Student: The target is an Hpt domain-containing protein from a Chloroflexota bacterium, and the design is a 65-residue minibinder.

Target sequence: MTDPIDAAVFAALVEMTGGEIDFVDELVDTYLEDGRNQLDAMRAAVAAEDDRSLGRAAHSLKSGSLNVGAMGLGELCRALEEAARSGSVPDASERVAAIDAGFDGARRELLAEREHRAPR

Starting binder: QSRYERRYERIFKFFEKRFEELAPEFTPEELEEFRKELEELDDGDPGELISFFMKVFEELKEKRR

In silico complex, binder last:
């Protein structure tokens, strides 16, 4: 069973901020907002059969996902980005649906992590 | 657009201060390379900005090894 968020990667993000937890929460909120926008862009790109736009959205979500430790989601995005670059995206709608599900899992874990930290 | 730009500015300012705190750990040549890389980033993508600073921090950890 693979966790949606790699705890060691998330801890590295926290360490990079110098332990500024309020700022980490802001980074997470930014990621979640941007990720929703990238999923909307992916859906629009699939509907338009626009591989270039699909690849750009996949690249952006990949970057954000890796930063917060969503490594499985990042791999799905990497694969989609590569397929878009090659000009052949078999099962594009299914790939985006899997990314959507992975993003929802990452979102839930990130918010749960925030709740576990708040009370001492 | 405007909300997104404000968030990007806050993230950039935070990491600019963080980078200044870490700068003594790097050579002038390394700092110049980092500054050039930062200038080449896509201005509208905070994920890439964060990734850049994660890379800088990982390089610092490697130097302290």
């Amino acid at each position: 069973m693979t966790d949606p968020i790699d705890a060691a990667v998330f801890a590295a993000l926290v360490e990079m901020t110098g332990g500024e937890i309020d700022f980490v929460d802001e980074l997470v909120d930014t990621y979640l907002e941007d990720g929703r926008n990238q999923l909307d862009a992916m859906r629009a790109a699939v509907a338009a059969e626009d591989d270039r736009s699909l690849g750009r959205a996949a690249h952006s979500l990949k970057s954000g996902s890796l930063n917060v430790g969503a490594m499985g989601l990042g791999e799905l995005c990497r694969a989609l980005e590569e397929a878009a670059r090659s000009g052949s995206v078999p099962d594009a709608s299914e790939r985006v649906a899997a990314i959507d599900a992975g993003f929802d899992g990452a979102r839930r874990e990130l918010l749960a992590e925030r709740e576990h930290r708040a009370p001492r | 657009q405007s909300r997104y730009e404000r968030r990007y500015e806050r993230i950039f300012k935070f990491f600019e201060k963080r980078f200044e705190e870490l700068a003594p750990e790097f050579t002038p040549e390394e700092l110049e390379e980092f500054r050039k890389e930062l200038e080449e980033l896509d201005d509208g993508d905070p994920g890439e900005l964060i990734s850049f600073f994660m890379k800088v921090f990982e390089e610092l950890k490697e130097k302290r090894r």

What is the site like?

Tutor: It is mostly helical. The target's Leu13, Met16, Phe23 and Leu27 form a hydrophobic patch, bordered by acids such as Glu15, Glu26 and Glu33 and by polar His59, Ser60 and Asn67. The binder meets it with helices 1 and 3. Every structure and outcome here reflects a computed picture of the interface, with no laboratory measurement behind it. Each trial is compared with the parent, the best design up to that point.

Student: The first trial is Y4F/I11L/F15R, in binder helix 1. Tyr4 rests on target Asp34, Ile11 on target Phe23, Leu27 and Thr30, and Phe15 on target Met16 and Phe23. Is this variant worth pursuing?

Tutor: No, it is predicted to bind far worse. It has no reliable placement on the target, so its contacts are unknown. Putting charged arginine against a hydrophobic patch is a plausible cause, though the other mutations may contribute.

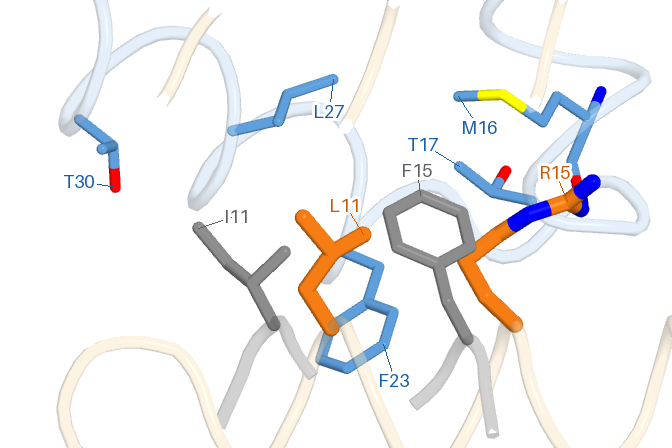
Binder mutations I11L/F15R near target Met16, Phe23, Leu27 and Thr30, with old side chains gray, new ones orange and target residues blue. The close-ups each come from a single predicted structure, whose polar contacts are dashed; some don't hold up in repeat predictions, and the text doesn't count them.

Student: Does R18S/I50F do anything to binding at all? Binder Arg18, in helix 1, hydrogen-bonds to the backbone of target Met16, while Ile50, in helix 3, lies against target Leu27 and Asn67.

Tutor: Yes, it greatly weakens predicted binding, leaving no trustworthy bound arrangement. Serine may be too short to reach that backbone, and phenylalanine may be too bulky for isoleucine's space.

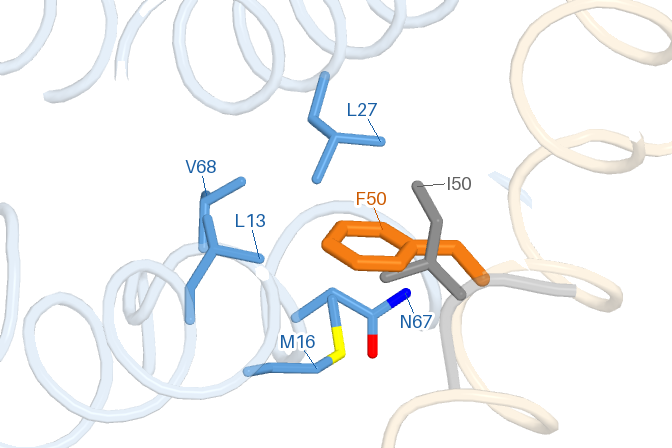
Binder mutation I50F near target Leu13, Met16, Leu27 and Asn67.

Student: In F53Y/M54F, on helix 3, binder Phe53 starts out grazing target Met16, and Met54 sits against target Ala12, Leu13 and Met16. Is it true, as my colleague thinks, that this variant binds more poorly than the parent?

Tutor: No, predicted binding is comparable, and the parent stays. Tyr53 remains marginal, while Phe54 keeps methionine's partners and adds target Asn67. That spot seems to accept another large hydrophobic residue without rewarding it.

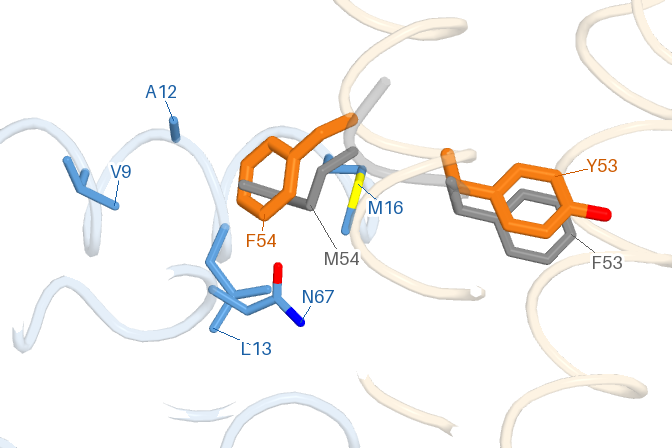
Binder mutations F53Y/M54F near target Ala12, Leu13, Met16 and Asn67.

Student: Would E48K/F53D make a stronger or a weaker candidate? Binder Glu48, in helix 3, hydrogen-bonds to target His59, and Phe53 brushes target Met16.

Tutor: Much weaker, the prediction suggests, with no dependable pose. Reversing the charge at position 48 could disrupt its hydrogen bond, and aspartate is a poor neighbor for methionine, but these effects can't be separated.

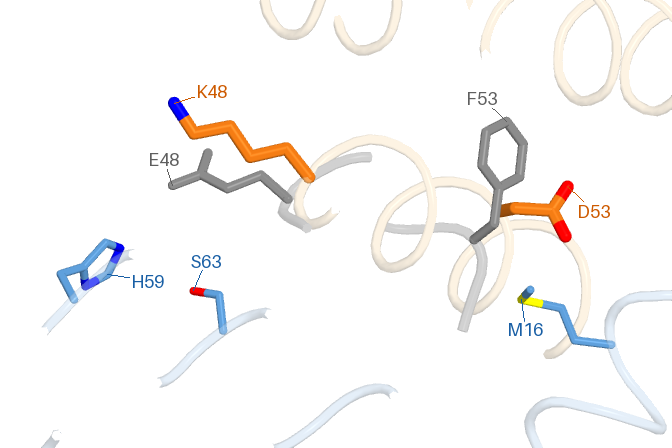
Binder mutations E48K/F53D near target Met16, His59 and Ser63.

Student: What's the likely effect of R7H/I50N/F57N? Binder Arg7, in helix 1, forms a salt bridge with target Glu33. In helix 3, Ile50 meets target Leu27 and Asn67, and Phe57 covers target Glu15 and Met16.

Tutor: Likely a large loss in predicted binding. The complex is too uncertain to inspect, but histidine is shorter than arginine and mostly neutral, and the asparagines presumably sacrifice hydrophobic packing.

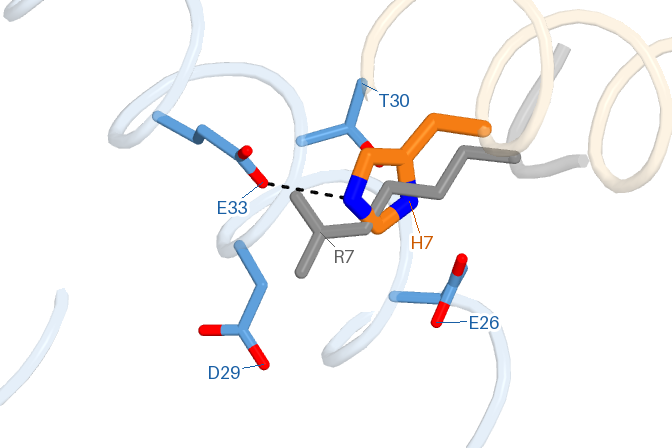
Binder mutation R7H near target Glu26, Thr30 and Glu33.

Student: F15W/D45T replaces binder Phe15, against target Met16 and Phe23, and loop residue Asp45, which hydrogen-bonds to target Ser60. Is it worth pursuing?

Tutor: No, it is modelled to bind worse. Trp15 finds no lasting contact, Thr45 only skims target Ser60, and binder Arg3 loses its salt bridge to target Glu33. Tryptophan may fit poorly, although the loop mutation could also matter.

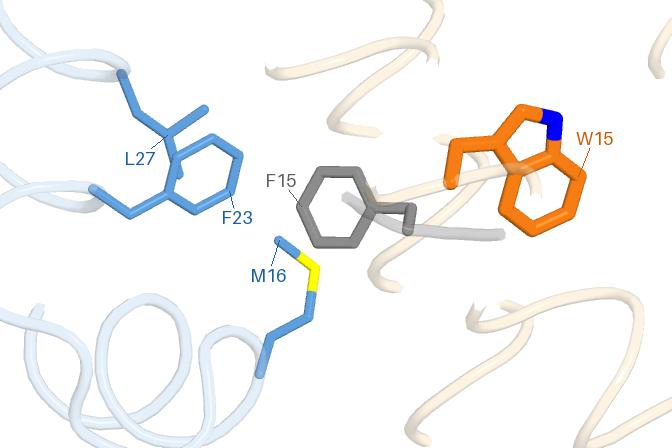
Binder mutation F15W near target Met16, Phe23 and Leu27.

Student: Does E48F/F53Y/E58F affect binding at all? In helix 3, binder Glu48 bonds to target His59, while Phe53 and Glu58 lightly touch target Met16 and Ala12, respectively.

Tutor: Yes, it weakens computed binding, and no clear pose emerges. F53Y appears earlier in a neutral variant, so suspicion falls more on replacing the glutamates with rings that lack their charge and hydrogen bonding.

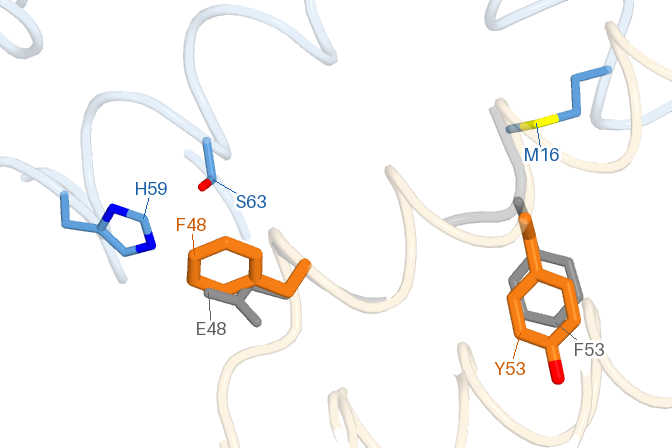
Binder mutations E48F/F53Y near target Met16, His59 and Ser63.

Student: R10K/F15I/F53A changes binder Arg10, in helix 1 and salt-bridged to target Glu26, along with Phe15 on target Met16 and Phe23, and Phe53 at the edge of that methionine. My colleague expects poorer binding. Do you agree?

Tutor: No, predicted binding is about equal, so the parent stays. Lys10 only grazes target Phe23 and Glu26, Ile15 has no stable partner, and binder Asp45 loses its bond to target Ser60, while Ala53 settles against target Met16. The contacts don't explain why those losses cost so little.

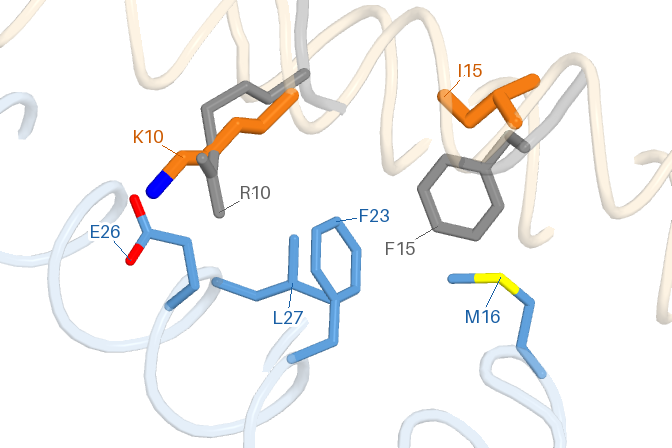
Binder mutations R10K/F15I near target Met16, Phe23 and Glu26.

Student: Would P46V/F53V be stronger or weaker? Binder Pro46 begins helix 3 against target Thr30, and Phe53 just reaches target Met16.

Tutor: Weaker, it seems from the prediction. Yet both valines keep the contacts of the residues they replace, so the interface offers no clear reason.

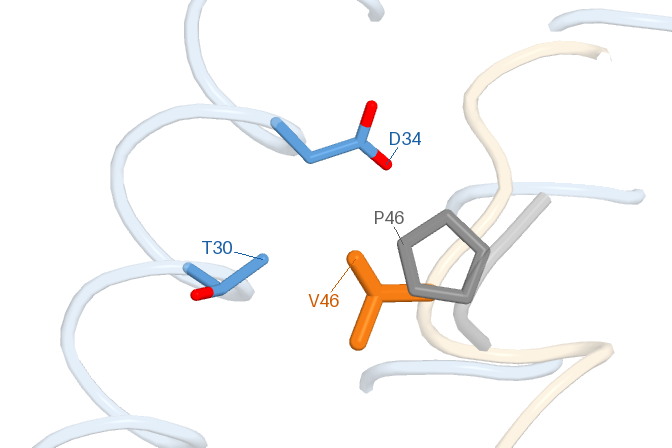
Binder mutation P46V near target Thr30 and Asp34.

Student: What's the likely effect of F15L/P46V/I50T? Binder Phe15 contacts target Met16 and Phe23, Pro46 contacts target Thr30, and Ile50 contacts target Leu27 and Asn67.

Tutor: Likely a gain in predicted binding, and this becomes the parent. Leu15 and Val46 keep those partners, while Thr50 retains only target Asn67. Binder Arg18 gains a hydrogen bond to the backbone of target Glu15, though binder Asp45 loses its bond to target Ser60. Smaller side chains at positions 15 and 50 may let the helices seat better, but no single mutation can take the credit.

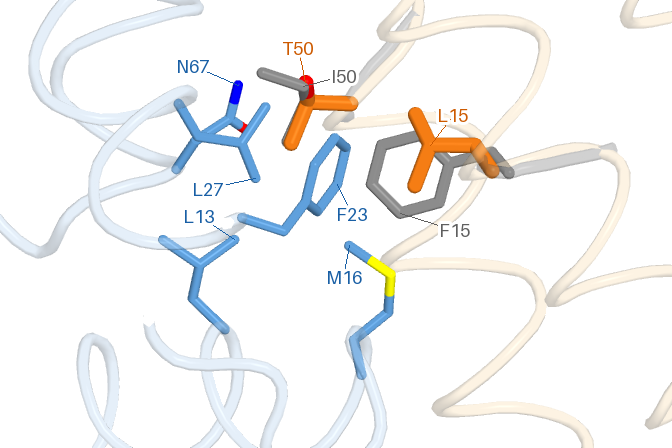
Binder mutations F15L/I50T near target Met16, Phe23, Leu27 and Asn67.

Student: Is G47Q/F57Y worth pursuing? In helix 3, binder Gly47 hydrogen-bonds through its backbone to target Asn67, and Phe57 lies over target Glu15 and Met16.

Tutor: Yes, it is predicted to bind better, and both mutations carry forward. Gln47 keeps the backbone bond, nestles against target Tyr31, Ser63 and Gly64, and hydrogen-bonds to target Asp34. Tyr57 keeps the old ring's partners. Glutamine plausibly fills a polar space that glycine leaves empty, though its effect isn't isolated.

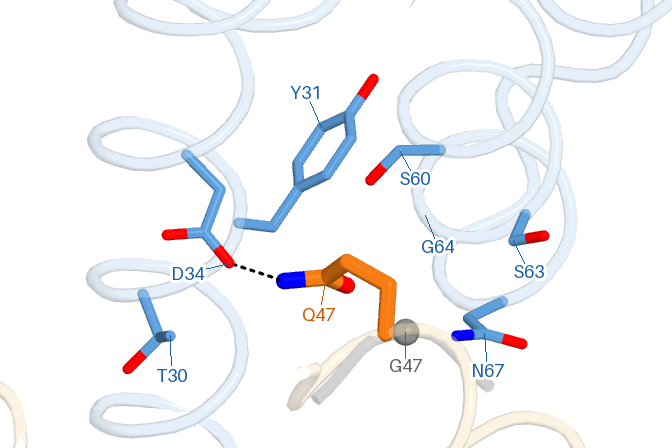
Binder mutation G47Q near target Tyr31, Asp34, Ser63, Gly64 and Asn67.

Student: Does R7L/R10N/Q47N do anything to binding? Binder Arg7 touches target Thr30 and pairs with target Glu33, Arg10 pairs with target Glu26, and Gln47 has the contacts you just described.

Tutor: Yes, it weakens modelled binding. Both salt bridges disappear, although Leu7 still touches target Thr30. Asn47 hydrogen-bonds to target Asp34 and Ser60 but no longer reaches target Tyr31. Its new bonding apparently can't make up for the lost packing and charge pairing.

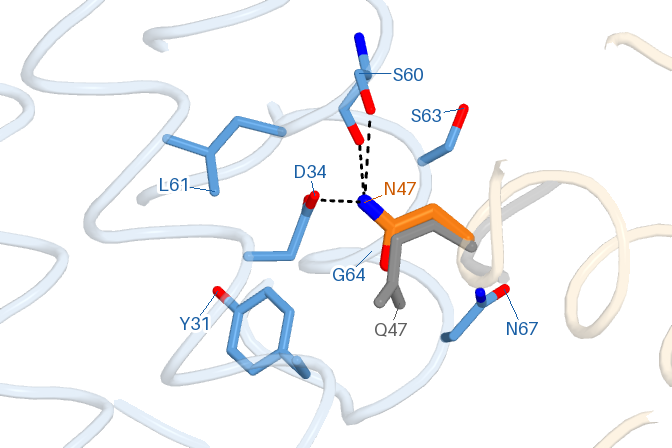
Binder mutation Q47N near target Tyr31, Asp34, Ser60 and Asn67.

Student: In F14H/E59T, binder Phe14 of helix 1 starts against target Thr17, Glu20 and Phe23, while Glu59 of helix 3 has no regular target partner. Is my colleague right to expect poorer binding?

Tutor: No, it is predicted to bind more strongly, and it becomes the parent. His14 stays against target Phe23 and hydrogen-bonds to target Glu20, while binder Arg18 gains contact with target Gly18. Histidine may suit this boundary by offering both a ring and a polar group. Thr59 makes no consistent contact, but could help indirectly.

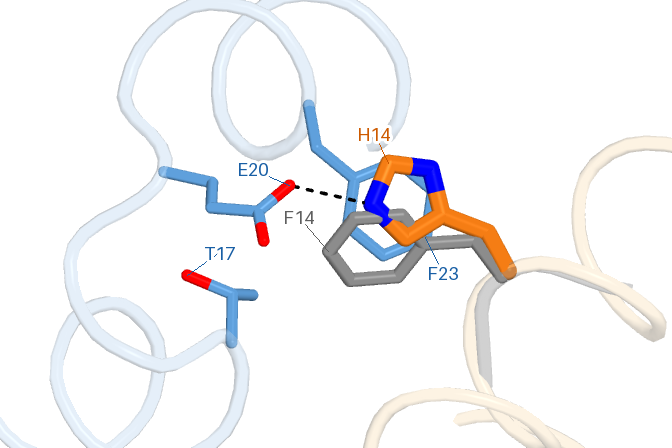
Binder mutation F14H near target Thr17, Glu20 and Phe23.

Student: Would R18N/Q47R be a stronger or a weaker candidate? Binder Arg18 now bonds to the backbone of target Glu15 and Met16 and lies along target Thr17 and Gly18. Binder Gln47 bonds to target Asp34 beside Tyr31.

Tutor: Far weaker, by the prediction. Asn18 scarcely reaches the target. Arg47 forms a salt bridge with target Asp34 but leaves Tyr31, and binder His14 and Glu48 lose their bonds to target Glu20 and His59. Asparagine may be too short, and the larger residue at position 47 may shift the interface.

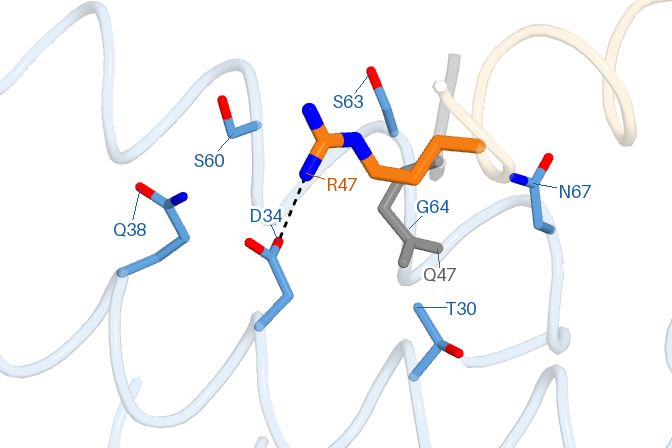
Binder mutation Q47R near target Asp34, Ser60, Gly64 and Asn67.

Student: What's the likely effect of R18E/E62R/R64K? Binder Arg18 holds the target backbone at Glu15 and Met16, while binder Glu62 and Arg64, late in helix 3, have no persistent target contacts.

Tutor: Likely a large loss in computed binding. Glu18 touches target Thr17 but lacks the backbone bonds and brings negative charge near target Glu20. Arg62 and Lys64 remain uninvolved, making position 18 the probable cause.

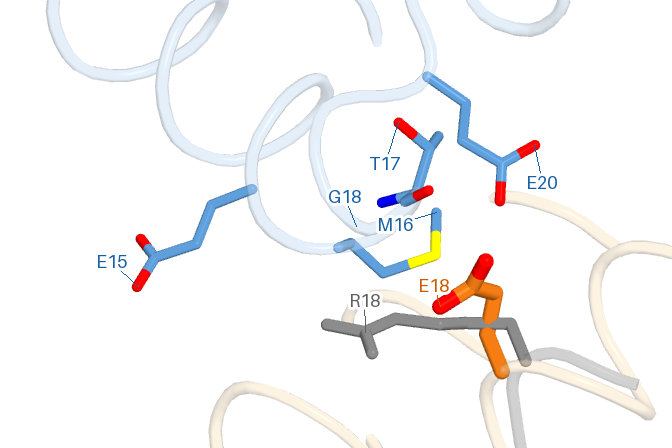
Binder mutation R18E near target Glu15, Met16, Thr17 and Glu20.

Student: Is R10K/I11V/R18Q worth pursuing? Binder Arg10 pairs with target Glu26, Ile11 lies against target Phe23, Glu26, Leu27 and Thr30, and Arg18 spans target Glu15 through Gly18.

Tutor: No, it is expected to bind far worse. Lys10 preserves the salt bridge, but Val11 keeps only target Phe23 and Leu27, and Gln18 only target Thr17. Binder His14 loses its bond to target Glu20, though binder Arg3 pairs with target Glu33. Glutamine's amide seems unable to replace arginine's long reach, and valine's reduced packing may add to the loss.

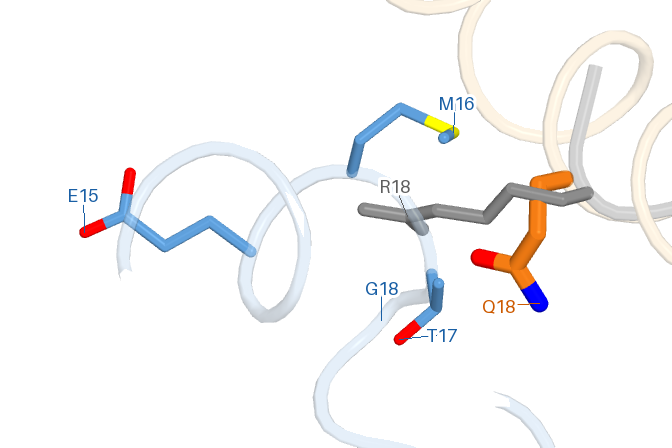
Binder mutation R18Q near target Glu15, Met16, Thr17 and Gly18.

Student: Does E48K/F53Q change binding at all? In this parent, binder Glu48 hydrogen-bonds to target His59 and Ser63, and Phe53 rests on target Met16.

Tutor: Yes, it lowers predicted binding. Lys48 merely brushes target His59, Gln53 still meets target Met16, and binder Arg18 slips off target Thr17. Lysine's side chain can't accept hydrogen bonds as glutamate's does, which may account for part of the decline.

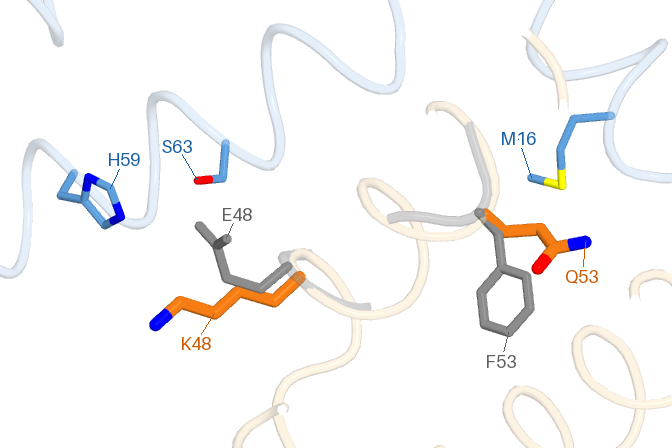
Binder mutations E48K/F53Q near target Met16, His59 and Ser63.

Student: L15M/R18E replaces binder Leu15, on target Met16 and Phe23, and Arg18, along target Glu15 through Gly18. My colleague thinks it binds more poorly than the parent. What is your view?

Tutor: The prediction agrees with your colleague, by a wide margin. Met15 keeps target Phe23 and trades Met16 for Leu27, while Glu18 hardly makes contact. Glutamate's charged side chain can't donate hydrogen bonds to backbone carbonyls, a likely problem in both variants containing R18E.

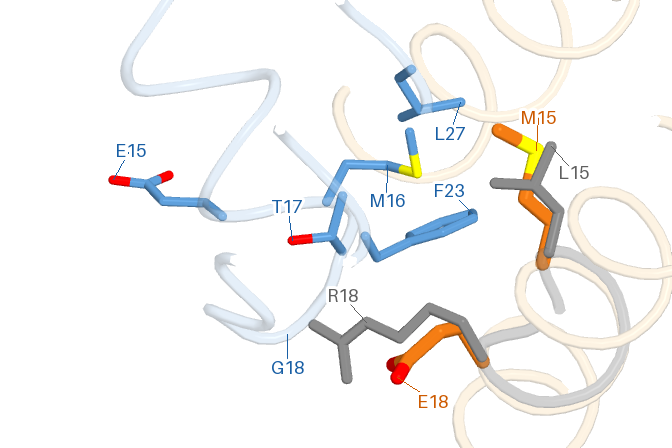
Binder mutations L15M/R18E near target Met16, Thr17, Phe23 and Leu27.

Student: Would E48D/Y57D be stronger or weaker? Binder Glu48 bonds to target His59 and Ser63, and Tyr57 covers target Glu15 and Met16.

Tutor: Weaker, as modelled. Asp48 preserves its bonds. Asp57 still touches target Met16 but puts its charge near target Glu15, and binder Arg18 loses its hold on target Glu15, Thr17 and Gly18. Repulsion and the missing ring may unsettle that edge of the site.

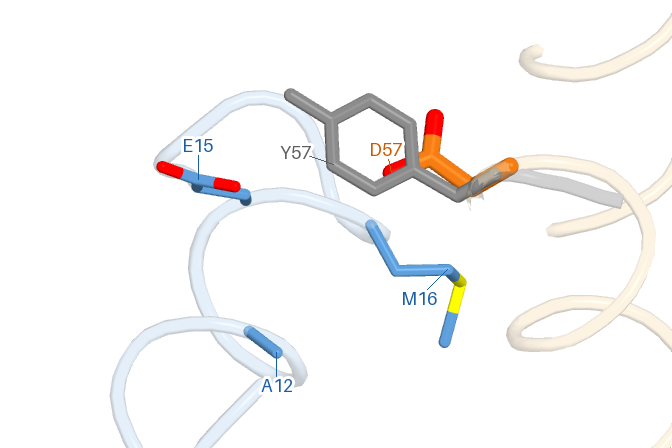
Binder mutation Y57D near target Ala12, Glu15 and Met16.

Student: Which design is best overall?

Tutor: The one combining F15L/P46V/I50T, G47Q/F57Y and F14H/E59T. It is predicted to bind far better than the start, with a confidently modelled interface.

Final binder: QSRYERRYERIFKHLEKRFEELAPEFTPEELEEFRKELEELDDGDVQELTSFFMKVYETLKEKRR

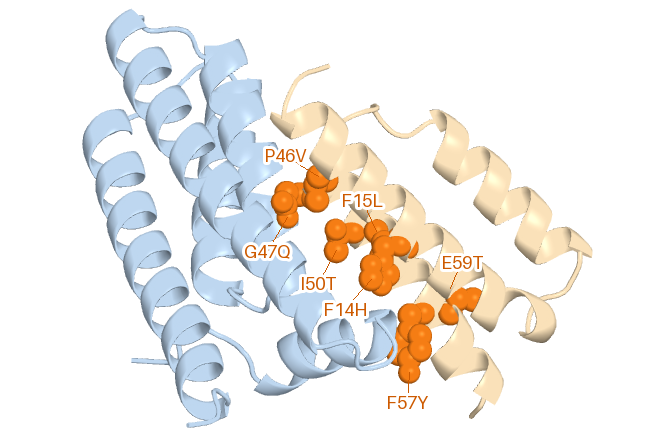
The whole final complex, with the target pale blue, the binder pale orange and side chains that differ from the start as orange spheres.

Student: So what does this target want from a binder?

Tutor: The predictions favor a hydrophobic center with well-matched polar edges. Binder Ile11 and Leu15 cover the area around target Phe23, while binder Phe53, Met54 and Tyr57 surround target Met16. Compact Val46 and Thr50 fit against target Thr30 and Asn67, though their benefit appears only in combination with Leu15.

At the edges, they favor arginine at binder position 18 to reach the backbone of target Glu15 and Met16. Every variant replacing it fares far worse, though each carries other mutations too. They also favor histidine at 14 beside target Glu20, glutamine at 47 by target Tyr31 and Asp34, an acid at 48 facing target His59 and Ser63, and positive residues at 7 and 10 opposite target Glu33 and Glu26.

They argue against shortening binder Arg18, putting acids at 18 or 57 near the target's glutamates, reversing the charge at 48, or introducing arginine or tryptophan at 15 or phenylalanine at 50.